Engineer: Which surface does this nanobody cover?

Analyst: A patch of helices and loops on excisionase from Streptomycetaceae, where hydrophobic side chains lie among arginines and lysine. All structures and binding effects here are computed and would need experimental confirmation.

Engineer: The target sequence is: MPKKPTQHEYLTLNEVLAETRISRSAFYRMRAKGLAPELVPLPSGHLRCTRAALDAWWAARGTTAA

The starting nanobody, numbered sequentially like the target, is: EVQLQASGGGLVQAGGSLRLSCAASGSVPSWLLVAWYRQSPGKERELVAKSQGGKLYYADSVKGRFTISNDAAKNTVDLQMNSLKPEDTAVYYCNAPVLVRAGGLLEFLEVWGQGTQVTVSS

Folding the sequences together gives this model.
């Protein structure tokens, strides 16, 4: 599988949920409170998450995050 | 079962200092959002200090005297209270959201800790 550049990799919401194992409903509740990884809209309106945003989200979870 | 526990309260003279700690048991809390509240008898609970995504908020009544910090060694979020005044007398609570495993997925919950009494004598 070819390696994608990490800073330009975009993940779908389904990919974010699969990696974090957070339920869809929990993710939306977290997003409403500004606690979820940052999502950006495509021109189509579909939401995406960069690899960098997801990595930053993991880093910000403190000393006890996995 | 998930619990947050605030500790470190006590009786101090005006001008004194106390350090409160918020610790979790039974799960891994998300320290991305931690809030400290206090409540005096007969008054509504008020937000004293909040840390969200690296942004800090302090109520005007405590600004410059209270500081939120992480203690990585104890895995706590602390509230350092300096130059205490009698009007700071209250039960102090911490609040943080947590992720808990349910059915193979993580679910988002908001939990309150037990309070710790701070009493500042004049």
């Amino acid at each position: 599988m070819p390696k994608k550049p990490t800073q330009h990799e975009y993940l779908t919401l389904n990919e974010v949920l699969a990696e974090t194992r957070i339920s869809r409903s929990a993710f939306y509740r977290m997003r409403a409170k500004g606690l979820a990884p940052e999502l950006v809209p495509l021109p189509s309106g579909h939401l995406r998450c960069t690899r960098a945003a997801l990595d930053a989200w993991w880093a910000a979870r403190g000393t006890t995050a996995a | 079962e998930v619990q947050l526990q605030a500790s470190g309260g006590g009786l101090v003279q005006a001008g004194g200092s106390l350090r409160l700690s918020c610790a979790a048991s039974g799960s891994v809390p998300s320290w991305l959002l931690v809030a400290w509240y206090r409540q005096s008898p007969g008054k509504e609970r008020e937000l004293v200090a909040k840390s969200q995504g690296g942004k800090l908020y302090y109520a005007d009544s405590v600004k410059g005297r209270f500081t939120i910090s992480n203690d990585a060694a104890k895995n706590t979020v602390d509230l350092q209270m300096n130059s205490l005044k009698p009007e700071d007398t209250a039960v102090y609570y911490c609040n943080a959201p947590v992720l808990v495993r349910a059915g193979g997925l993580l679910e988002f919950l908001e939990v309150w800790g037990q309070g710790t009494q701070v009493t500042v004598s004049s």

What do Arg101→Asn and Phe108→Trp do in CDR3?

Analyst: Arg101 sits near the like-charged target Arg21, while Phe108 rests against target Ala26, Arg29, Met30, Lys33 and Leu35. The modelled interface deteriorates. No reliable pose emerges; tryptophan may be too bulky, but either change could be responsible.

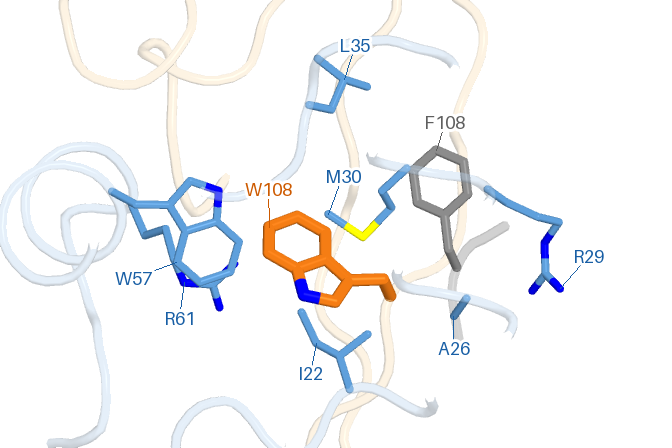
Phe108→Trp, with the old side chain gray, the new one orange, and target residues including Arg29 and Met30 blue. Only one of the repeated predictions is pictured each time, with dashes for its possible hydrogen bonds; a bond that most other predictions lack is treated as absent in the text.

Engineer: And Leu33→Asp in CDR1, with Arg101→Tyr?

Analyst: Leu33 touches target Leu35, and Arg101 neighbours target Arg21. This pair also worsens the modelled interface, leaving the binder's placement uncertain. Putting a charge against leucine is a plausible cost.

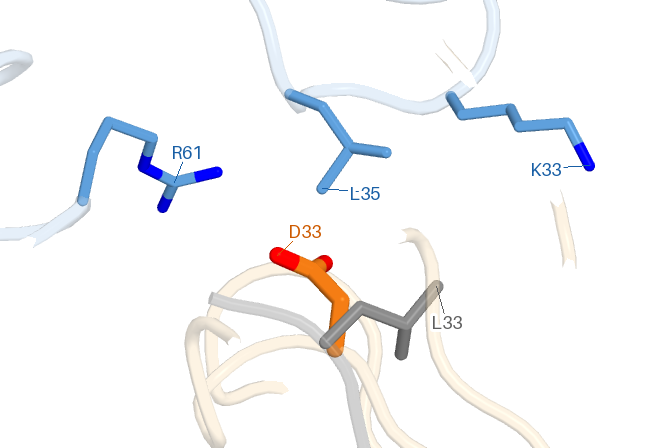
Leu33→Asp beside target Lys33, Leu35 and Arg61.

Engineer: What about Leu99→Val and Gly104→Phe in CDR3?

Analyst: Leu99 contacts target Met30, and Gly104 grazes target Arg21. The modelled interface deteriorates, with no dependable pose. Valine may fall short, or the loop may need glycine's flexibility.

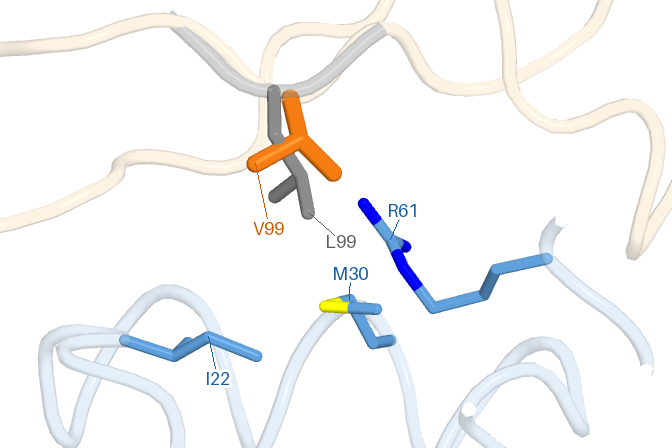
Leu99→Val beside target Ile22, Met30 and Arg61.

Engineer: How does Pro97→Tyr fare?

Analyst: This CDR3 proline lies against target Leu35. The modelled interface improves greatly, making this design the incumbent. Tyr97 reaches target Lys33 as well as Leu35. Binder Leu32, Val77 and Leu99 gain contacts with target Met30, Ala65 and Trp57 respectively, although binder Glu110 loses its packing and salt bridge with target Lys33. The ring probably covers more nonpolar surface, including the lysine's hydrocarbon stem.

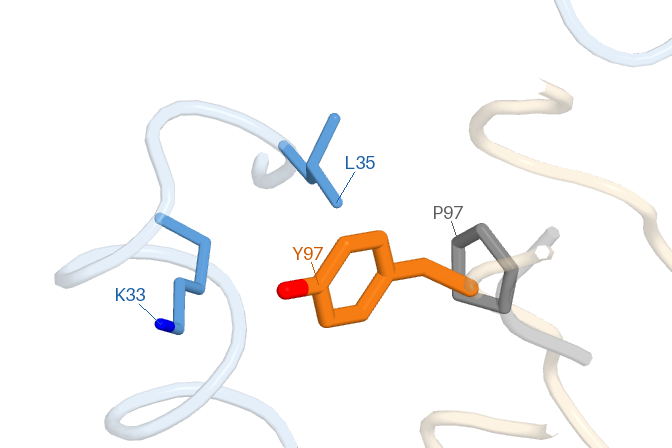
Pro97→Tyr beside target Lys33 and Leu35.

Engineer: Keeping Tyr97, what about Ser30→Met in CDR1 and Leu105→Ala in CDR3?

Analyst: Ser30 hydrogen-bonds to target Arg61, and Leu105 touches target Arg21 and Ser23. The modelled interface holds level, so the incumbent stays. Binder Met30 meets target Trp57, Trp58 and Arg61, while Ala105 retains only the Ser23 contact. Gain and loss may cancel.

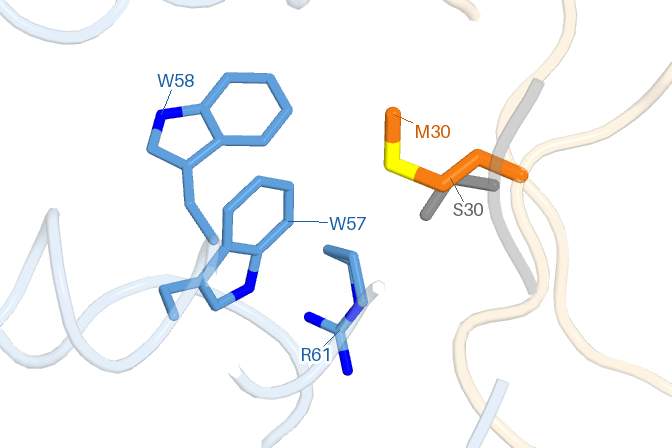
Ser30→Met beside target Trp57, Trp58 and Arg61.

Engineer: And Val34→Ile with Leu99→Tyr?

Analyst: Val34, in CDR1, skims target Ala65, while Leu99 nestles among target Ile22, Met30 and Trp57. The modelled interface deteriorates sharply. There is no trustworthy pose to inspect, but tyrosine may crowd that hydrophobic cluster.

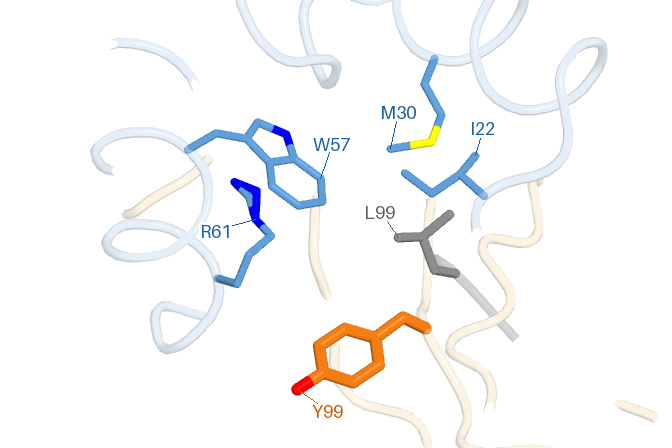
Leu99→Tyr beside target Ile22, Met30 and Trp57.

Engineer: What does Tyr97→Phe do?

Analyst: Tyr97 lies against target Lys33 and Leu35. The modelled interface is essentially unchanged, and tyrosine stays. Phenylalanine keeps both contacts, though binder Val77 leaves target Ala65. This suggests that the ring matters more than the hydroxyl.

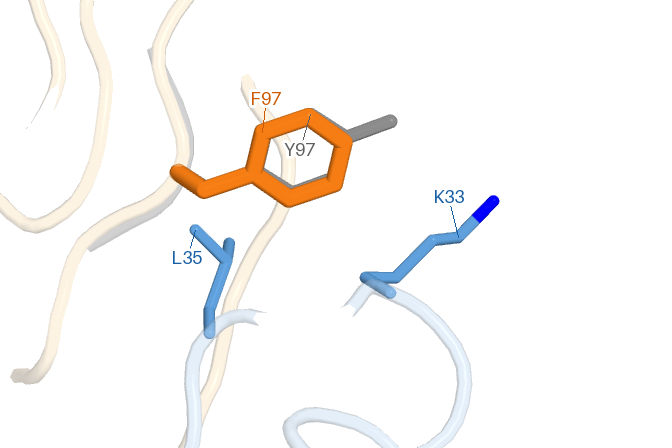
Tyr97→Phe beside target Lys33 and Leu35.

Engineer: How about Pro29→Gln with Leu99→Tyr?

Analyst: Pro29, in CDR1, only brushes target Arg61; Leu99 contacts target Ile22, Met30 and Trp57. The modelled interface suffers a large deterioration, and the pose is unresolved. Both designs containing Tyr99 fare badly, which implicates it without isolating it.

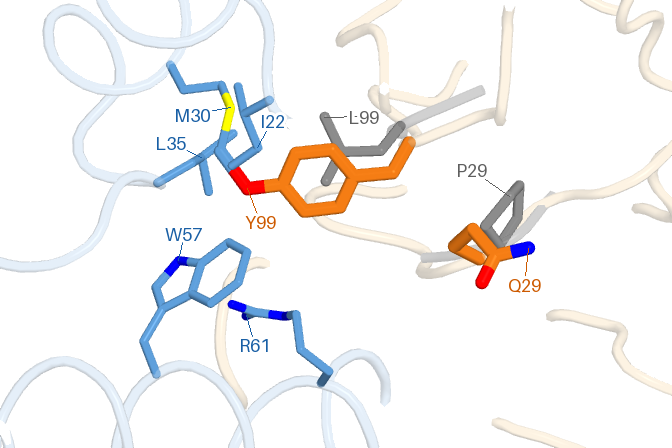
Leu99→Tyr and Pro29→Gln with target Ile22, Met30, Trp57 and Arg61.

Engineer: And Leu32→Ile in CDR1, with Glu107→Met in CDR3?

Analyst: Leu32 touches target Met30 and Leu35. Glu107 hydrogen-bonds to target Ser23 and forms a salt bridge with target Arg29. The modelled interface deteriorates severely. Ile32 keeps leucine's partners and adds target Arg61, but Met107 hardly reaches target Ser23, Ala26 and Arg29. Losing glutamate's polar bonds is the likelier cause, though isoleucine's branching could contribute.

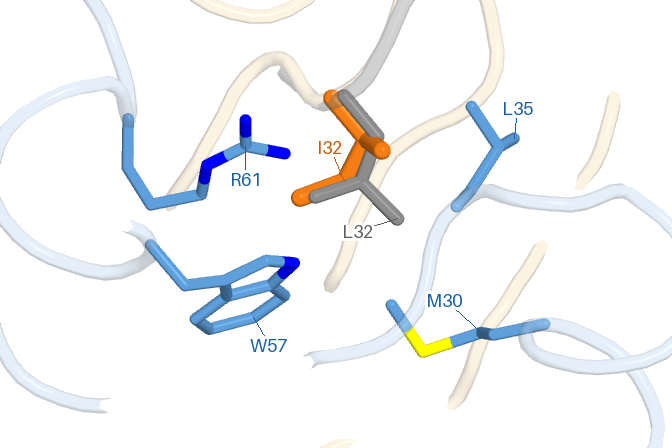
Leu32→Ile beside target Met30, Leu35 and Arg61.

Engineer: What happens with Leu99→Pro alone?

Analyst: It replaces the leucine lying against target Ile22, Met30 and Trp57. The modelled interface deteriorates steeply, and no credible pose remains. Proline has less reach and constrains the backbone, so it probably disturbs both packing and loop shape.

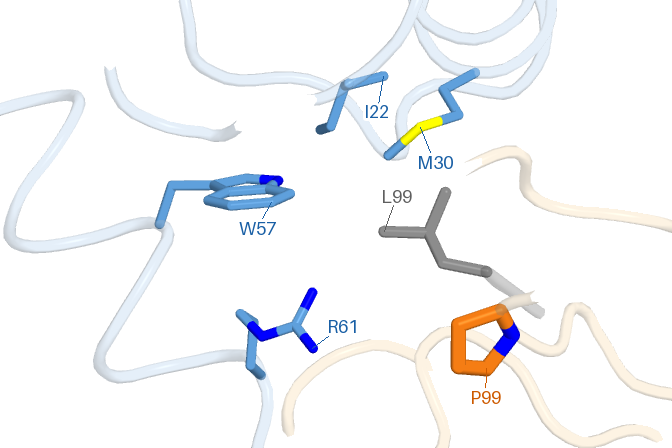
Leu99→Pro beside target Ile22, Met30 and Trp57.

Engineer: What of Gly53→Phe in CDR2 and Leu106→Gly in CDR3?

Analyst: Gly53 grazes target Ala60. Leu106 contacts target Arg21 and Ile22, and its backbone pairs with those of target Arg21 and Ser23. Together the changes worsen the modelled interface. Phe53 meets target Leu35, Trp57, Ala60 and Arg61, and binder Arg101 gains hydrogen bonds to the target backbone. However, Gly106 keeps only the backbone pairing, and binder Leu32 and Leu99 both lose target Met30. Those losses may outweigh the additions.

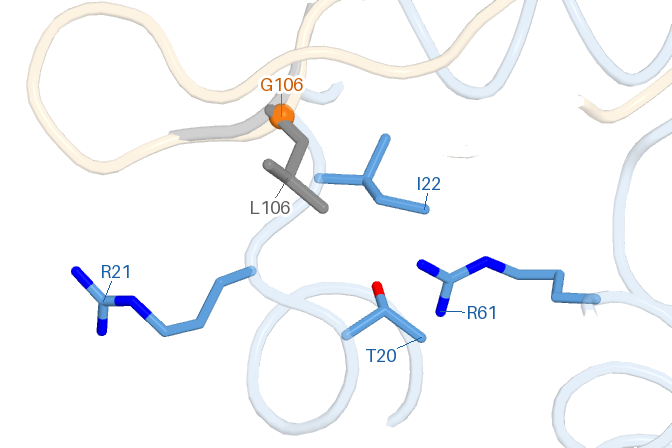
Leu106→Gly beside target Thr20, Arg21 and Ile22.

Engineer: And Pro29→Leu with Leu106→Asp?

Analyst: Pro29 skims target Arg61, while Leu106 lies along target Arg21 and Ile22. The modelled interface deteriorates. Leu29 remains marginal, and Asp106 keeps the old contacts while adding a salt bridge to target Arg61. Binder Val77 loses target Ala65, but the contacts don't readily explain the result.

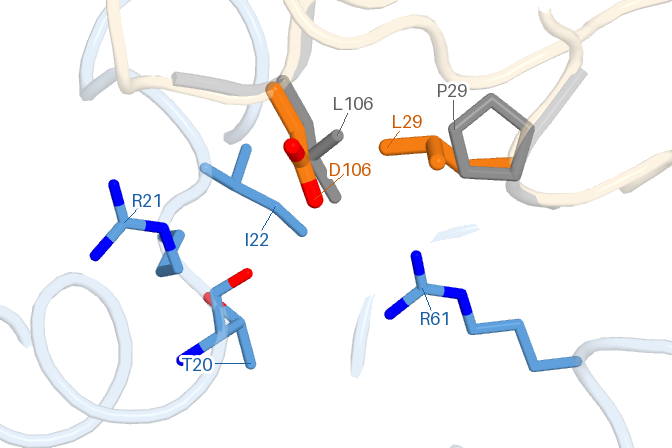
Leu106→Asp and Pro29→Leu with target Arg21, Ile22 and Arg61.

Engineer: How do Ser30→Ile and Phe108→Leu fare?

Analyst: Ser30 hydrogen-bonds to target Arg61, and Phe108 spans target Ala26, Arg29, Met30, Lys33 and Leu35. The modelled interface improves, and this design becomes the incumbent. Ile30 leans on target Arg61, while Leu108 gives up target Lys33 and Leu35 but keeps the rest. Binder Gly53 gains a backbone hydrogen bond with target Ala66, and binder Glu107 loses its salt bridge. With Tyr97 covering the vacated residues, leucine may suffice, though neither change can be credited separately.

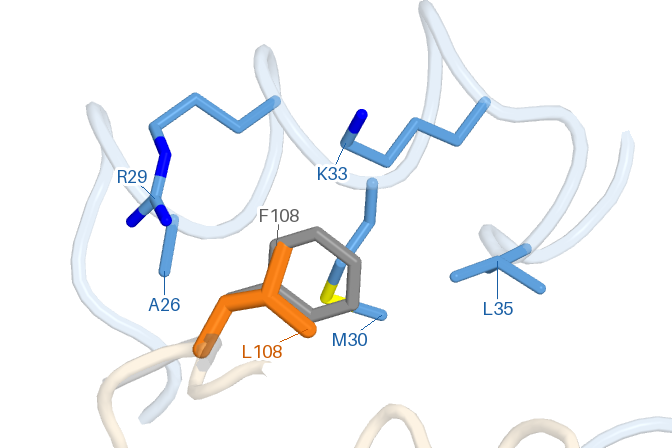
Phe108→Leu beside target Ala26, Arg29, Met30, Lys33 and Leu35.

Engineer: From there, what about Gly53→Ala and Gly104→Asp?

Analyst: Both glycines hydrogen-bond through their backbones, Gly53 to target Ala66 and Gly104 to target Arg21. The modelled interface is about the same, so neither change is kept. Asp104 preserves its bond, whereas Ala53 loses its own and just brushes target Ala60 and Arg61. That bond seems dispensable.

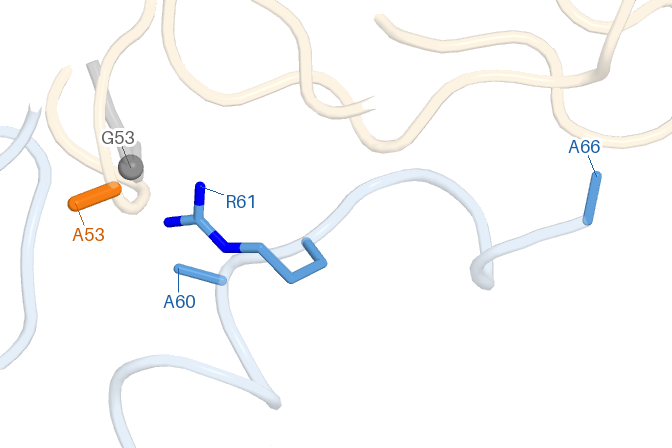
Gly53→Ala beside target Ala60, Arg61 and Ala66.

Engineer: And Gln52→Arg with Gly53→Ala, both in CDR2?

Analyst: Gln52 touches target Leu35 and hydrogen-bonds to the backbone of target Gly34; Gly53 bonds to target Ala66. The modelled interface holds steady, as does the incumbent. Both bonds disappear, but Arg52 still touches Leu35, and binder Asn70 and Val77 pick up target Ala65, perhaps compensating.

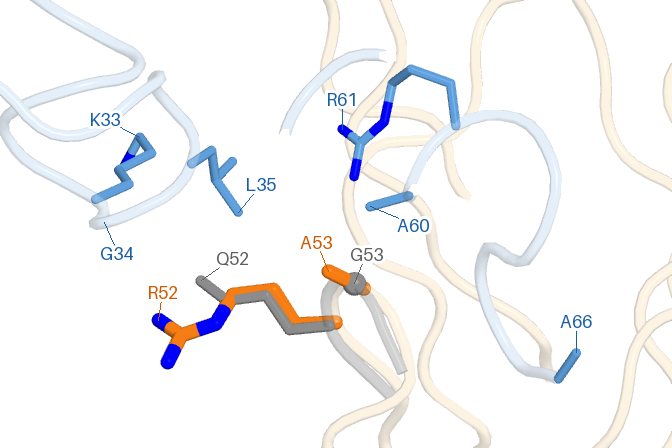
Gln52→Arg and Gly53→Ala with target Gly34, Leu35, Ala60 and Ala66.

Engineer: What does Gln52→Arg do by itself?

Analyst: Glutamine's partners are again target Gly34 and Leu35. There is no appreciable shift in the modelled interface, and glutamine stays. Arg52 keeps the Leu35 contact without the hydrogen bond, suggesting that either side chain's nonpolar stem is enough.

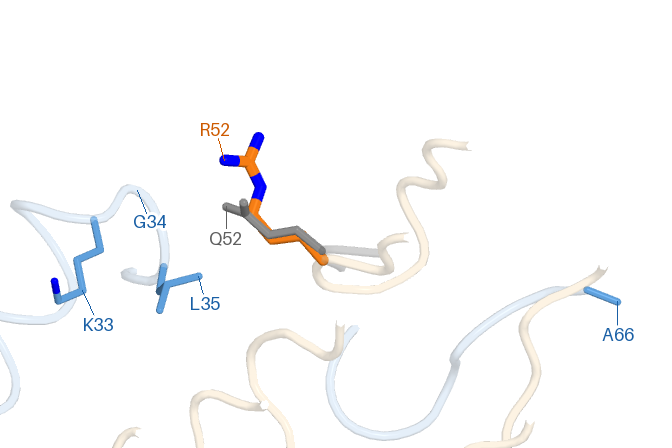
Gln52→Arg beside target Lys33, Gly34 and Leu35.

Engineer: Which design is best overall?

Analyst: The one carrying Ser30→Ile, Pro97→Tyr and Phe108→Leu. Its interface is confidently predicted and greatly improved over the start. Its sequence is: EVQLQASGGGLVQAGGSLRLSCAASGSVPIWLLVAWYRQSPGKERELVAKSQGGKLYYADSVKGRFTISNDAAKNTVDLQMNSLKPEDTAVYYCNAYVLVRAGGLLELLEVWGQGTQVTVSS

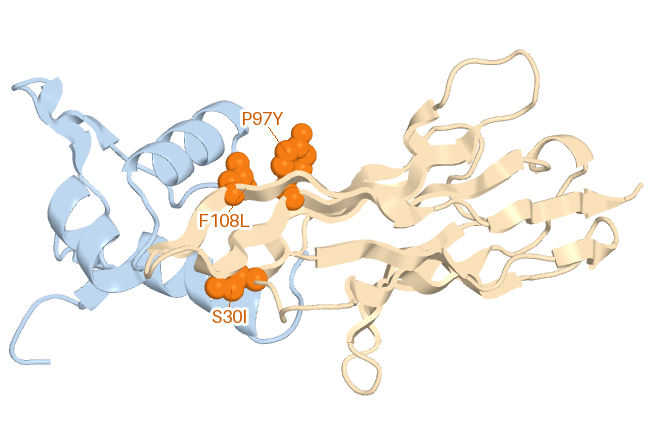
The final complex, with the target pale blue, the binder pale orange and the changed side chains as orange spheres.

Engineer: What does this target want from a binder?

Analyst: The predictions favor well-fitted hydrophobic packing. That means an aromatic ring, tyrosine or phenylalanine, at binder position 97 against target Lys33 and Leu35, and leucine at 99 against target Ile22, Met30 and Trp57. Binder Leu32 and Leu33 extend that surface, with Ile30 and Leu108 favored as a pair. Along the target loop from Arg21 to Ser23, binder Leu106 supplies backbone pairing and packing, and Glu107 a hydrogen bond.

Predicted binding tolerates arginine at 52, alanine at 53 and aspartate at 104. The clearest thing to avoid is proline at 99. Paired changes also caution against tyrosine or valine there, aspartate at 33, glycine or aspartate at 106, methionine at 107 and tryptophan at 108.